Interviewer: The target is CutA, a bacterial divalent-cation tolerance protein, with the sequence MSGEIIVLVTSANGDEASKIAEALVRERLAACVNIISDVESVYRWEGKVARDREMLLVIKTTADRYSELEQRIHKLHSYSTPEVVAIPIQQGSANYLTWLRESVER

The starting design is an antibody Fv: VH: DVQLQESGPGLVKPSQSLSLTCSVTGYSITGAYYWSWIRQFPGNKLEWMGYIDFDGDTEFNPSLKSRFSITRDTSKNQFFLKLNSVTTEDTATYYCTRQHVRQLFITFWGQGTSVTVSS VL: DIQLTQTTSSLSASLGDRVTISCRASQDVSDKLNWYQQKPDGTVKLLIYYADNLHSGVPSRFTASGSGRDYSLAISNLEQEDIATYFCQQANSKPWTFGGGTKLEIK

The two are predicted to dock like this:
């Protein structure tokens, strides 16, 4: 197993989310990016509770691509401190995971 | 669509106070943004004056803080500038702007309102 | 305060030309350098954020580069709609500051 992962990234708007998603797939850093709109975010900023409407990117890739993927997201992202968090895929259908790995091969 | 529109008097006499309104439509001023005033002097120089944030806290350019205040009325979705003891050096076009708290750039500018300080 | 210098205050160029506008910061701004376009009617729009990121909807003939203290905006294949004043702005430290502007005219 090459360590298949899901990476979660929030972004400011749909144009940014599309820009990031297209770049990651085109550059074979991700196999797939799902873009979820209308995410309500509640978070602490400078000691105060902020509320926001954002996009959520659900990115499928492998652990060995993560470092390069993170660097690419930081370059494209408009937030000064972007959220980039990885979660391991514990199980998945064999054909899907094979496709995922092959999609991000160098 | 988000729109920001400045309004107020175009002429103010020296030593008086300048008061301007920014009317915001299409988005609540309680969202996660800095709501700012920026002015442009004759000769094009731009000066960031300060902001009021989503929680009503303010931060001002040190050059202005003794004369300058920003307030808001969330029920009208408006924020305001007040600049006391104006001189002819305060003649400028005044813009209100919006900047997301997690971004380090401005994406929405109002149209600007011209203010002349003269006798 | 961080001062930004745009040494060229005015440029005149022809349709189809390529121009470059420079901005120098008084200290390192760590790529937190943005570019804005102000049309003759006073309308201001973001072009480039964080040194070289093209804002959504901005034509690809706009490009930018730089790091540290030295930054530039390039406009290729100039069009009539590019008549404007261009400002750099730093967001590395408050107060936010702007360059003096470069006015572009097309002959």
């Amino acid at each position: 197993m090459s360590g298949e992962i899901i990476v979660l990234v929030t972004s400011a708007n749909g144009d940014e989310a599309s820009k990031i998603a297209e770049a990651l797939v085109r550059e074979r850093l991700a196999a797939c990016v799902n873009i979820i709109s209308d995410v309500e975010s509640v978070y602490r900023w400078e000691g105060k509770v902020a509320r926001d409407r954002e996009m959520l990117l659900v990115i499928k890739t492998t652990a060995d691509r993560y470092s390069e993927l993170e660097q690419r997201i930081h370059k494209l992202h408009s937030y000064s401190t972007p959220e980039v968090v990885a979660i391991p895929i514990q199980q998945g259908s064999a054909n899907y995971l094979t496709w995922l790995r092959e999609s991000v091969e160098r | 669509d988000v729109q920001l529109q400045e309004s107020g008097p175009g002429l103010v006499k020296p030593s008086q106070s300048l008061s301007l309104t920014c009317s915001v439509t299409g988005y609540s001023i309680t969202g996660a943004y800095y709501w700012s005033w920026i002015r442009q002097f004759p000769g094009n120089k731009l000066e960031w004056m300060g902001y009021i944030d989503f929680d009503g806290d303010t931060e001002f350019n040190p050059s202005l803080k003794s004369r300058f205040s920003i307030t808001r009325d969330t029920s009208k979705n408006q924020f305001f500038l007040k600049l006391n003891s104006v001189t002819t050096e305060d003649t400028a076009t005044y813009y209100c702007t919006r900047q997301h708290v997690r971004q380090l750039f401005i994406t929405f500018w109002g149209q600007g309102t011209s203010v002349t300080v003269s006798s | 305060d961080i001062q930004l210098t745009q040494t060229t205050s005015s440029l005149s160029a022809s349709l189809g030309d390529r121009v470059t506008i420079s901005c120098r910061a008084s200290q390192d701004v760590s790529d937190k350098l943005n570019w804005y376009q102000q049309k003759p009617d006073g309308t201001v729009k973001l072009l480039i954020y964080y040194a070289d990121n093209l804002h959504s909807g901005v034509p690809s003939r706009f490009t930018a580069s730089g790091s540290g203290r030295d930054y530039s905006l390039a406009i290729s294949n100039l069009e009539q709609e590019d008549i404007a004043t261009y400002f750099c702005q730093q967001a590395n430290s408050k107060p936010w500051t702007f360059g003096g502007g470069t006015k572009l005219e097309i002959k």

How does it sit?

Designer: The structures and outcomes here all come from computation, with nothing measured. H: and L: mark heavy and light chain residues, numbered sequentially along each chain, and unprefixed residues are the target's.

CDR-H3 lies against Tyr43, Trp45 and the loop from Ser78 to Ser80, with H:Arg102 forming salt bridges to Asp52 and Glu54. CDR-H1 meets Trp45, Glu46 and Asp52, while CDR-H2 surrounds Lys48. The light chain reaches Ser78 and the helical residues Asp15 and Lys75.

Interviewer: What happens with H:D55A/H:R102K?

Designer: H:Asp55 rests against Lys48. Besides its salt bridges, H:Arg102 packs against Tyr43, Trp45 and Tyr79 and hydrogen-bonds to both tyrosines and the Ser80 backbone. The modelled interface improves, making this the running best. H:Ala55 still meets Lys48, and H:Phe54 gains Trp45. H:Lys102 gives up Asp52 and the tyrosine bonds, but keeps the packing and Glu54 and adds a bond to Ser80. Lysine may fit this aromatic pocket better, though either edit could be responsible.

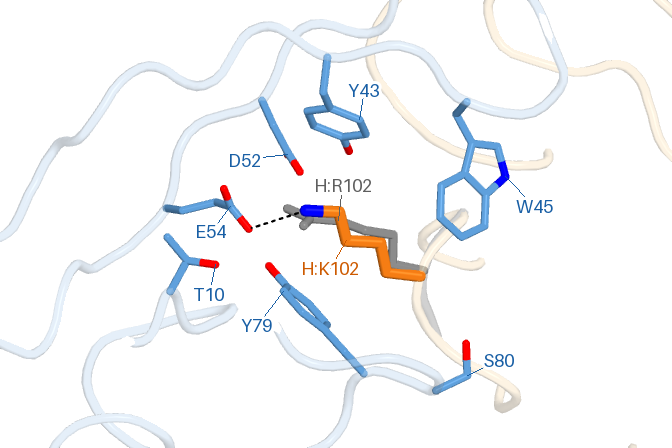
H:R102K beside Tyr43, Trp45, Glu54, Tyr79 and Ser80, with the old side chain gray, the new one orange and the target's residues blue. Each close-up shows one of several predicted models, with close polar atoms joined by dashes; the text goes by what most predictions agree on, which may be fewer bonds.

Interviewer: And H:Q103R/H:L104V/L:W96Y?

Designer: H:Gln103 hydrogen-bonds to Ser78 and lies against Tyr79, H:Leu104 touches Ser80, and L:Trp96 has no stable contact. The variant ranks far lower. It cannot be placed reliably, so I can only suspect that CDR-H3's fit to the target loop suffers.

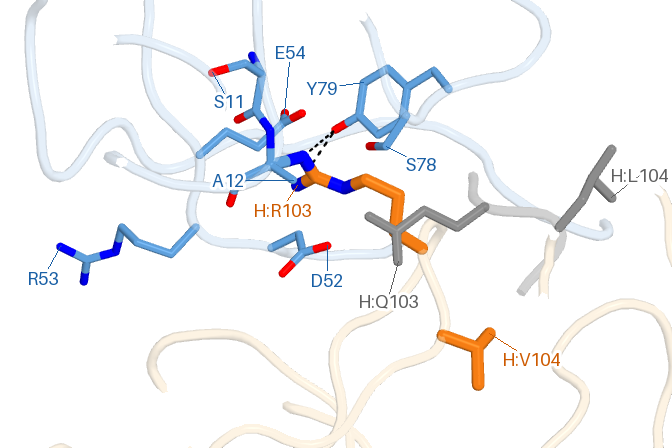
H:Q103R/H:L104V with Asp52, Glu54, Ser78 and Tyr79.

Interviewer: What about H:G31R/L:N92Y?

Designer: H:Gly31 grazes Arg51, and L:Asn92 makes no lasting contact. Predicted binding is sharply reduced. No dependable pose emerges to show which edit matters.

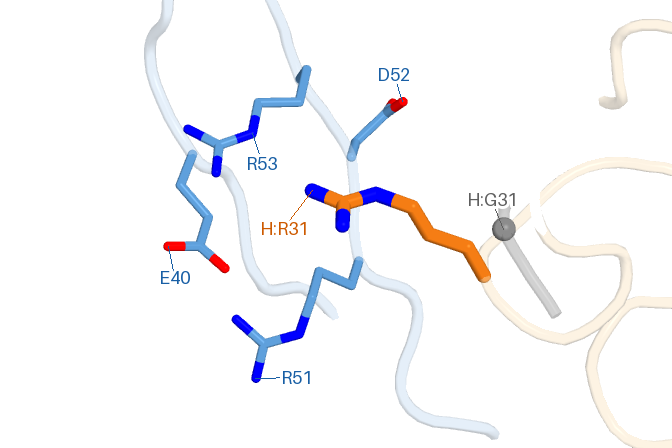
H:G31R overlaid on the earlier pose, near Glu40, Arg51 and Arg53.

Interviewer: And H:G31R/H:Q103R?

Designer: These replace the glycine beside Arg51 and the glutamine on Ser78 and Tyr79. The modelled interface deteriorates greatly, again with an uncertain pose. Both variants with H:Arg103 fare poorly, so it may be too large for that spot, but neither isolates it.

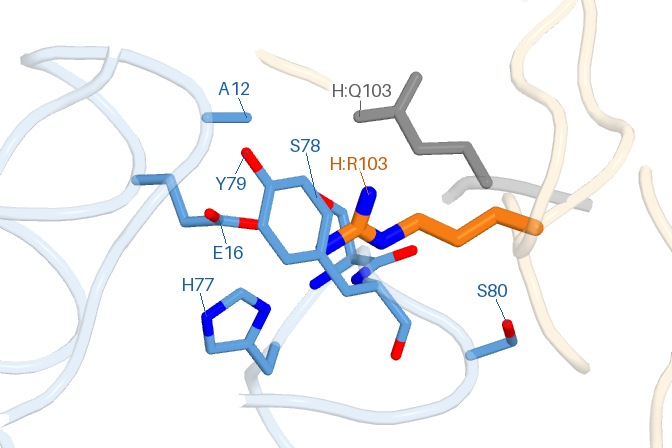
H:Q103R overlaid on the earlier pose, near Ser78, Tyr79 and Ser80.

Interviewer: How does H:L104V/L:D52G fare?

Designer: H:Leu104 leans on Ser80, and L:Asp52 forms a salt bridge with Lys75. This design ranks much lower. Neither replacement holds a contact, and the pose shifts, with CDR-H1 gaining Arg51 while H:Tyr34 loses Trp45 and Glu46. Shortening both side chains probably removes support for the original orientation.

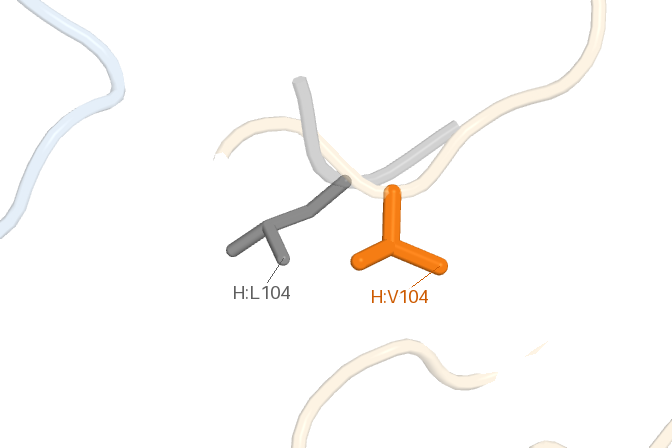
H:L104V with the old binder overlaid on the new pose and no target residue near enough to draw.

Interviewer: What does H:D57S/H:F105Y/L:L54N do?

Designer: H:Asp57 pairs with Lys48, H:Phe105 sits against Ser78, and L:Leu54 brushes Lys19. Predicted binding is reduced. The latter two contacts persist, but H:Ser57 offers Lys48 only a hydrogen bond. Losing the charge pair is the likeliest cost.

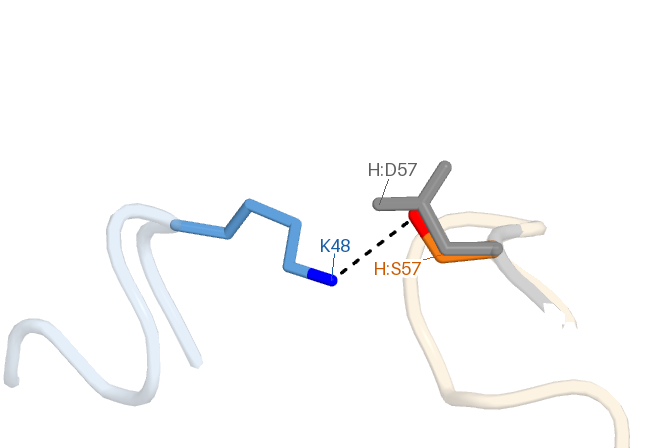
H:D57S beside Lys48.

Interviewer: And H:G31R/H:Q103T?

Designer: The glycine is at Arg51 and the glutamine at Ser78 and Tyr79. The variant ranks far lower. H:Arg31 forms a salt bridge with Glu40, although it approaches the positive Arg51 and Arg53. H:Thr103 keeps the packing without the Ser78 hydrogen bond, H:His100 loses Asp52, and H:Lys102 loses a bond to Ser80. A loosened CDR-H3 may outweigh the new salt bridge.

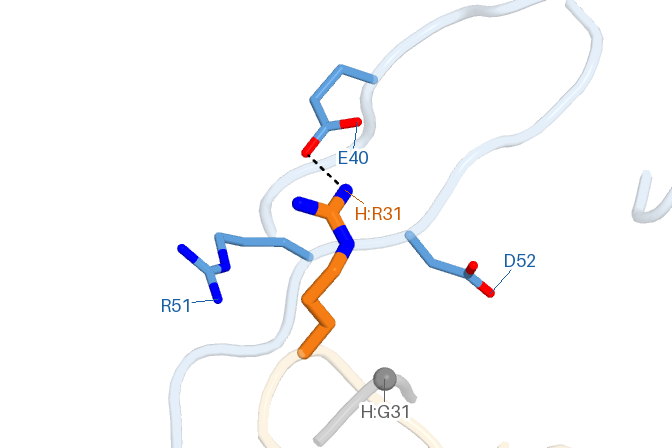
H:G31R with Glu40, Arg51 and Asp52.

Interviewer: What comes of H:Y34S/L:N53Y?

Designer: H:Tyr34 hydrogen-bonds to Trp45 and Glu46, while L:Asn53 skims Lys19, Lys75 and Leu76. The modelled interface deteriorates. L:Tyr53 gains the His74 backbone and lies against Lys75, but H:Ser34 holds nothing. Serine is presumably too short to replace the tyrosine's bonds.

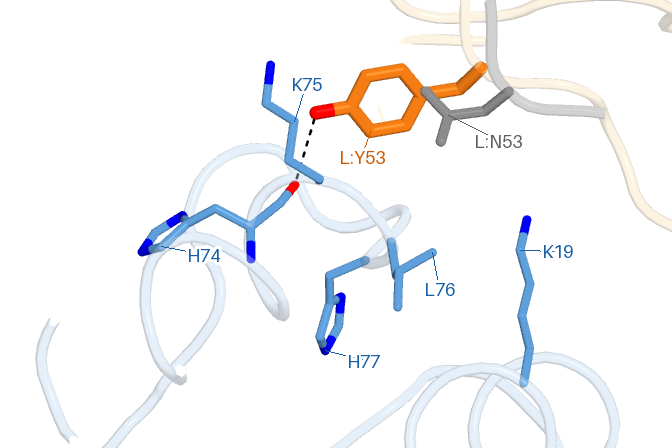
L:N53Y near Lys19, His74 and Lys75.

Interviewer: And H:D57N/L:N53D?

Designer: H:Asp57 bridges to Lys48, and L:Asn53 sits loosely by Lys75. It ranks lower. H:Asn57 hardly reaches Lys48, H:Asp53 loses its own bridge to that lysine, and L:Asp53 only grazes Lys75. As with serine, a neutral residue at H:57 seems a poorer partner for Lys48.

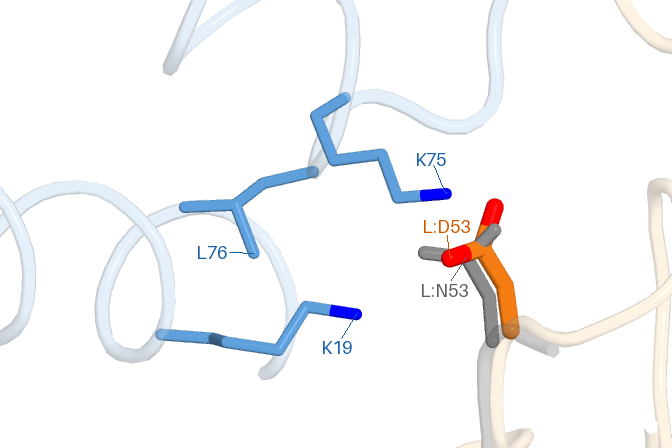
L:N53D near Lys19, Lys75 and Leu76.

Interviewer: How about H:Y34Q/H:F54S/H:L104F?

Designer: H:Tyr34 bonds to Trp45 and Glu46, H:Phe54 covers Trp45, Lys48 and Ala50, and H:Leu104 meets Ser80. Predicted binding falls steeply. The pose is unreliable, though removing two rings near Trp45 is a plausible cause.

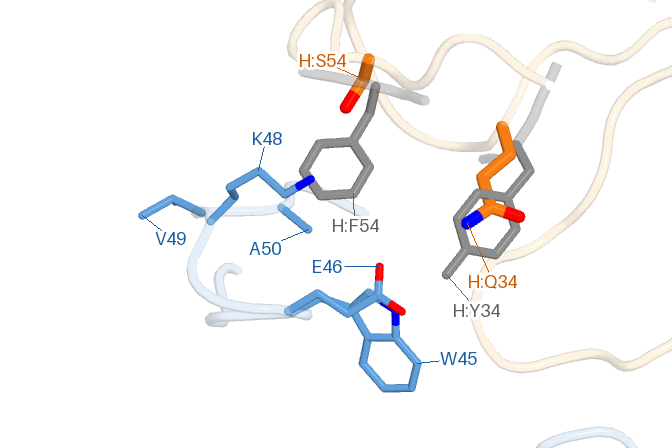
H:F54S/H:Y34Q overlaid on the earlier pose, near Trp45, Glu46, Lys48 and Ala50.

Interviewer: And H:F105V/L:Y49I/L:N53K?

Designer: H:Phe105 and the framework residue L:Tyr49 both press on Ser78, with L:Asn53 near Lys75. The modelled interface deteriorates markedly. L:Ile49 still reaches Ser78, but H:Val105 does not, and L:Tyr50 slips from Ser78 to Ser80. L:Lys53 makes only glancing contacts. The aromatic cluster around Ser78 may need its bulk.

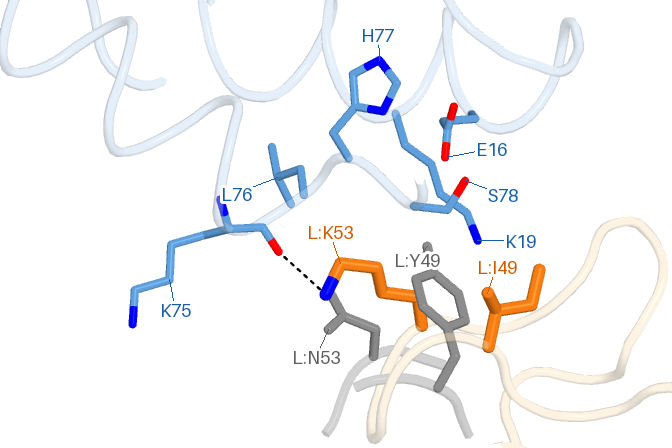
L:N53K/L:Y49I with Lys75, His77 and Ser78.

Interviewer: What happens with H:G31H/H:Y34P?

Designer: The glycine borders Arg51, and the tyrosine bonds to Trp45 and Glu46. This pair ranks far lower. H:His31 hydrogen-bonds through its backbone to Arg51, but H:Pro34 has no stable contact, H:Phe54 loses Trp45, and H:Asp53 loses its Lys48 bridge. Proline cannot supply the tyrosine's bonds and may distort the loop.

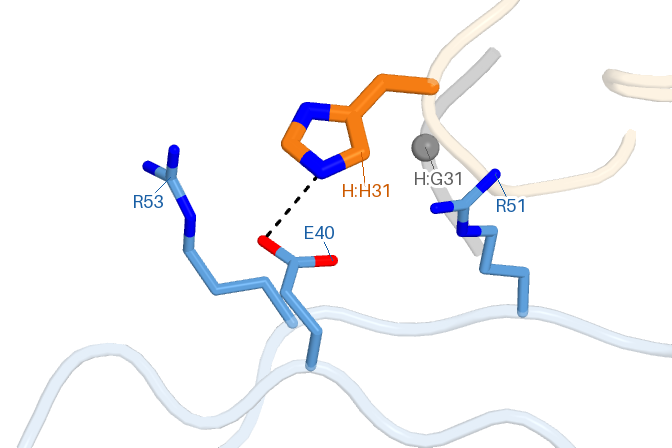
H:G31H near Glu40, Arg51 and Arg53, with the old binder overlaid on the new pose.

Interviewer: And H:A55D/L:N53R?

Designer: H:Ala55 touches Lys48, and L:Asn53 lightly meets Lys19, Lys75 and Leu76. Predicted binding is reduced. The restored H:Asp55 makes no salt bridge. L:Arg53 bonds to the His74 and His77 backbones, but L:Asp52 loses its Lys75 bridge and L:Ser56 its Asp15 bond. The arginine may be displacing more useful contacts.

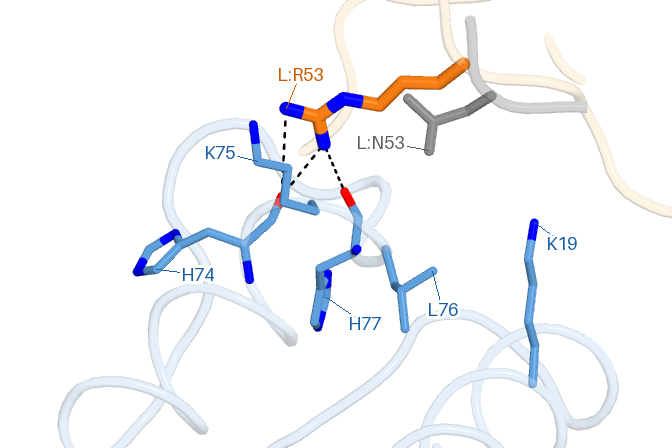
L:N53R with His74, Lys75 and His77.

Interviewer: What does H:K102R/H:L104I/L:Y50S do?

Designer: H:Lys102 fills the aromatic pocket and holds Glu54 and Ser80. H:Leu104 also meets Ser80, and L:Tyr50 packs against Ser78 and bonds to its backbone. The design ranks lower. H:Arg102 keeps all but one Ser80 bond, whereas H:Ile104 and L:Ser50 lose contact. A looser hold on the target loop probably explains the drop.

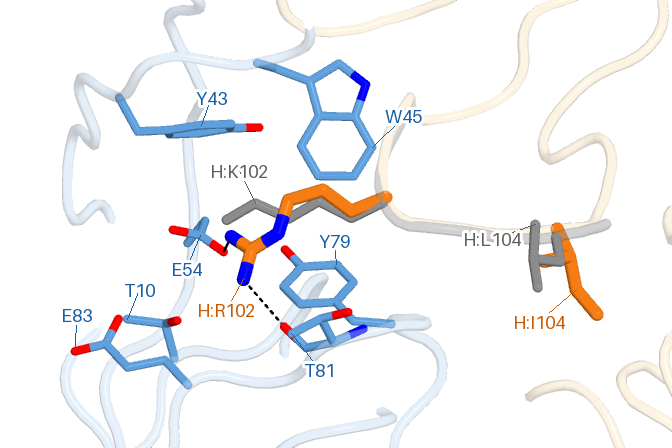
H:K102R/H:L104I with Tyr43, Trp45, Glu54 and Tyr79.

Interviewer: And H:V101I/L:Y49F?

Designer: H:Val101 rests on Trp45, and L:Tyr49 on Ser78. The modelled interface improves, and this becomes the running best. H:Ile101 spans both Tyr43 and Trp45, while L:Phe49 keeps Ser78 without the hydroxyl. Extra hydrophobic packing is a likely reason, although the edits are not separated.

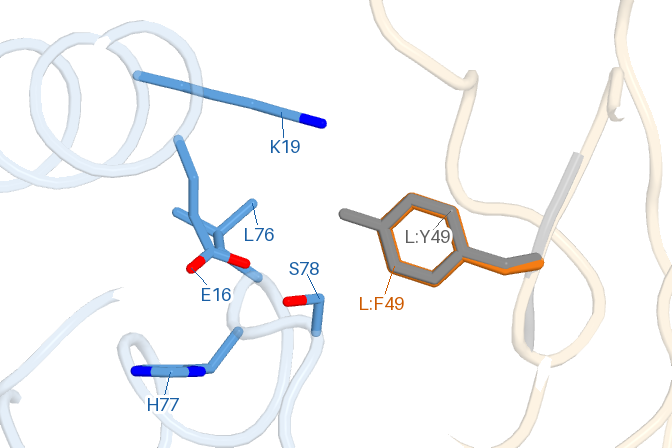
L:Y49F near Leu76, His77 and Ser78.

Interviewer: How does H:A32E/H:K102A fare?

Designer: H:Ala32 sits against Asp52, and H:Lys102 ties the aromatic pocket to Glu54 and Ser80. Predicted binding is greatly reduced, and no pose is trustworthy. Emptying the pocket and placing an acid beside Asp52 could each contribute.

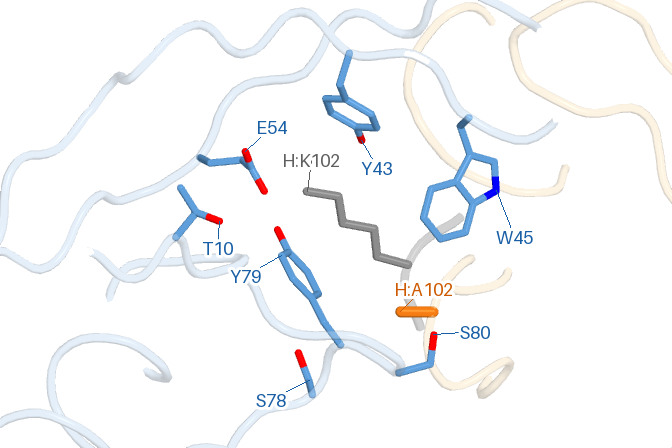
H:K102A overlaid on the earlier pose, near Tyr43, Trp45, Glu54 and Tyr79.

Interviewer: And H:Y27V/H:G31R/H:T107G?

Designer: H:Tyr27 brushes Asp52, H:Gly31 brushes Arg51, and H:Thr107 has no stable contact. The variant ranks higher and becomes the running best. H:Arg31 bridges to Glu40 and packs against Arg51, despite Arg53 nearby, and H:Phe54 gains Val49. Neither H:Val27 nor H:Gly107 holds the target. The salt bridge may help, but H:G31R also appears in much poorer designs, so its value seems to depend on the accompanying residues.

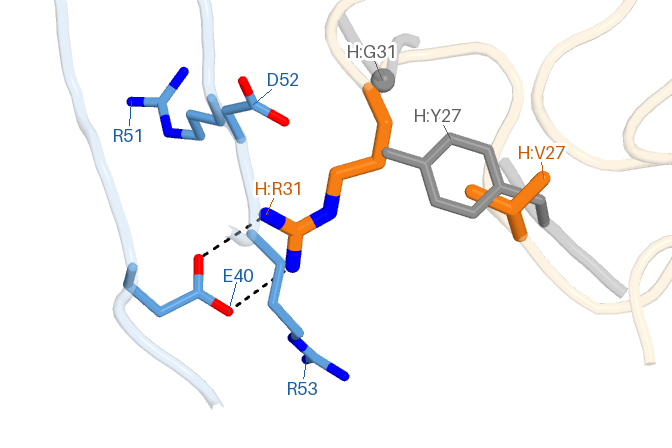
H:G31R/H:Y27V with Glu40, Arg51, Asp52 and Arg53.

Interviewer: What about H:L104V/L:D52S/L:N53D?

Designer: H:Leu104 meets Ser80, L:Asp52 pairs with Lys75, and L:Asn53 skims Lys75 and Leu76. The modelled interface deteriorates. L:Asp53 takes over the salt bridge from L:Ser52, but H:Val104 scarcely reaches Ser80, L:Tyr50 loses its Ser78 bond, and packing around Lys48 thins. Moving the charge apparently does not offset those losses.

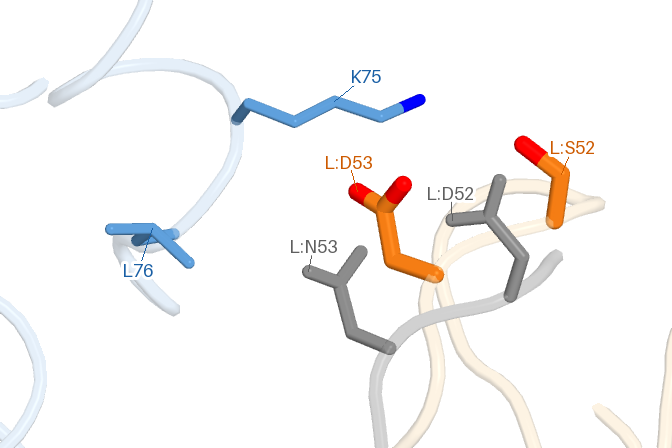
L:N53D/L:D52S beside Lys75 and Leu76.

Interviewer: Which design is best overall?

Designer: The one carrying H:Y27V/H:G31R/H:D55A/H:V101I/H:R102K/H:T107G/L:Y49F. It ranks far higher than the start, and its interface is predicted with confidence. Its sequence is VH: DVQLQESGPGLVKPSQSLSLTCSVTGVSITRAYYWSWIRQFPGNKLEWMGYIDFAGDTEFNPSLKSRFSITRDTSKNQFFLKLNSVTTEDTATYYCTRQHIKQLFIGFWGQGTSVTVSS VL: DIQLTQTTSSLSASLGDRVTISCRASQDVSDKLNWYQQKPDGTVKLLIFYADNLHSGVPSRFTASGSGRDYSLAISNLEQEDIATYFCQQANSKPWTFGGGTKLEIK

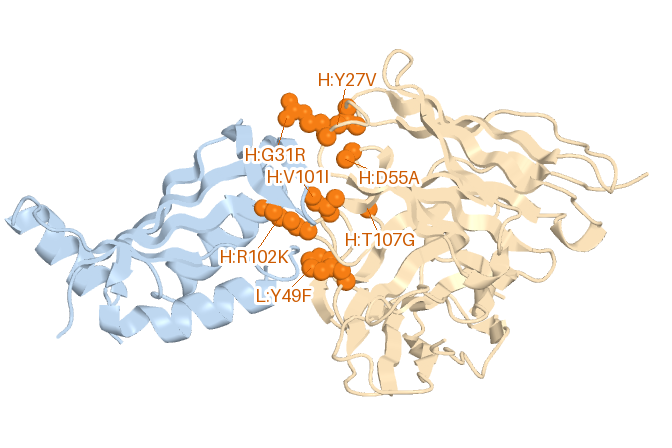
The final complex, with the target pale blue, the binder pale orange and the changed side chains as orange spheres.

Interviewer: So what does this target want from a binder?

Designer: The predictions favor a long, positive side chain at H:102, lysine in the best design, lying among Tyr43, Trp45 and Tyr79 and reaching Glu54. Hydrophobic H:Ile101 and H:Phe54 pack against Trp45, and H:Tyr34 bonds to it and Glu46. The loop from Ser78 to Ser80 suits H:Gln103, H:Leu104 and rings at H:105, L:49 and L:50. Acids at H:53 and H:57 answer Lys48, another at L:52 answers Lys75, and H:Arg31 can reach Glu40.

The predictions disfavor designs that neutralize H:Asp57 or L:Asp52, remove those rings, or replace H:Tyr34, H:Gln103 or H:Leu104. No design with L:Asn53 replaced ranks higher either. Because the edits come in groups, these preferences are inferences, but new contacts at the rim repeatedly fail to make up for established ones lost.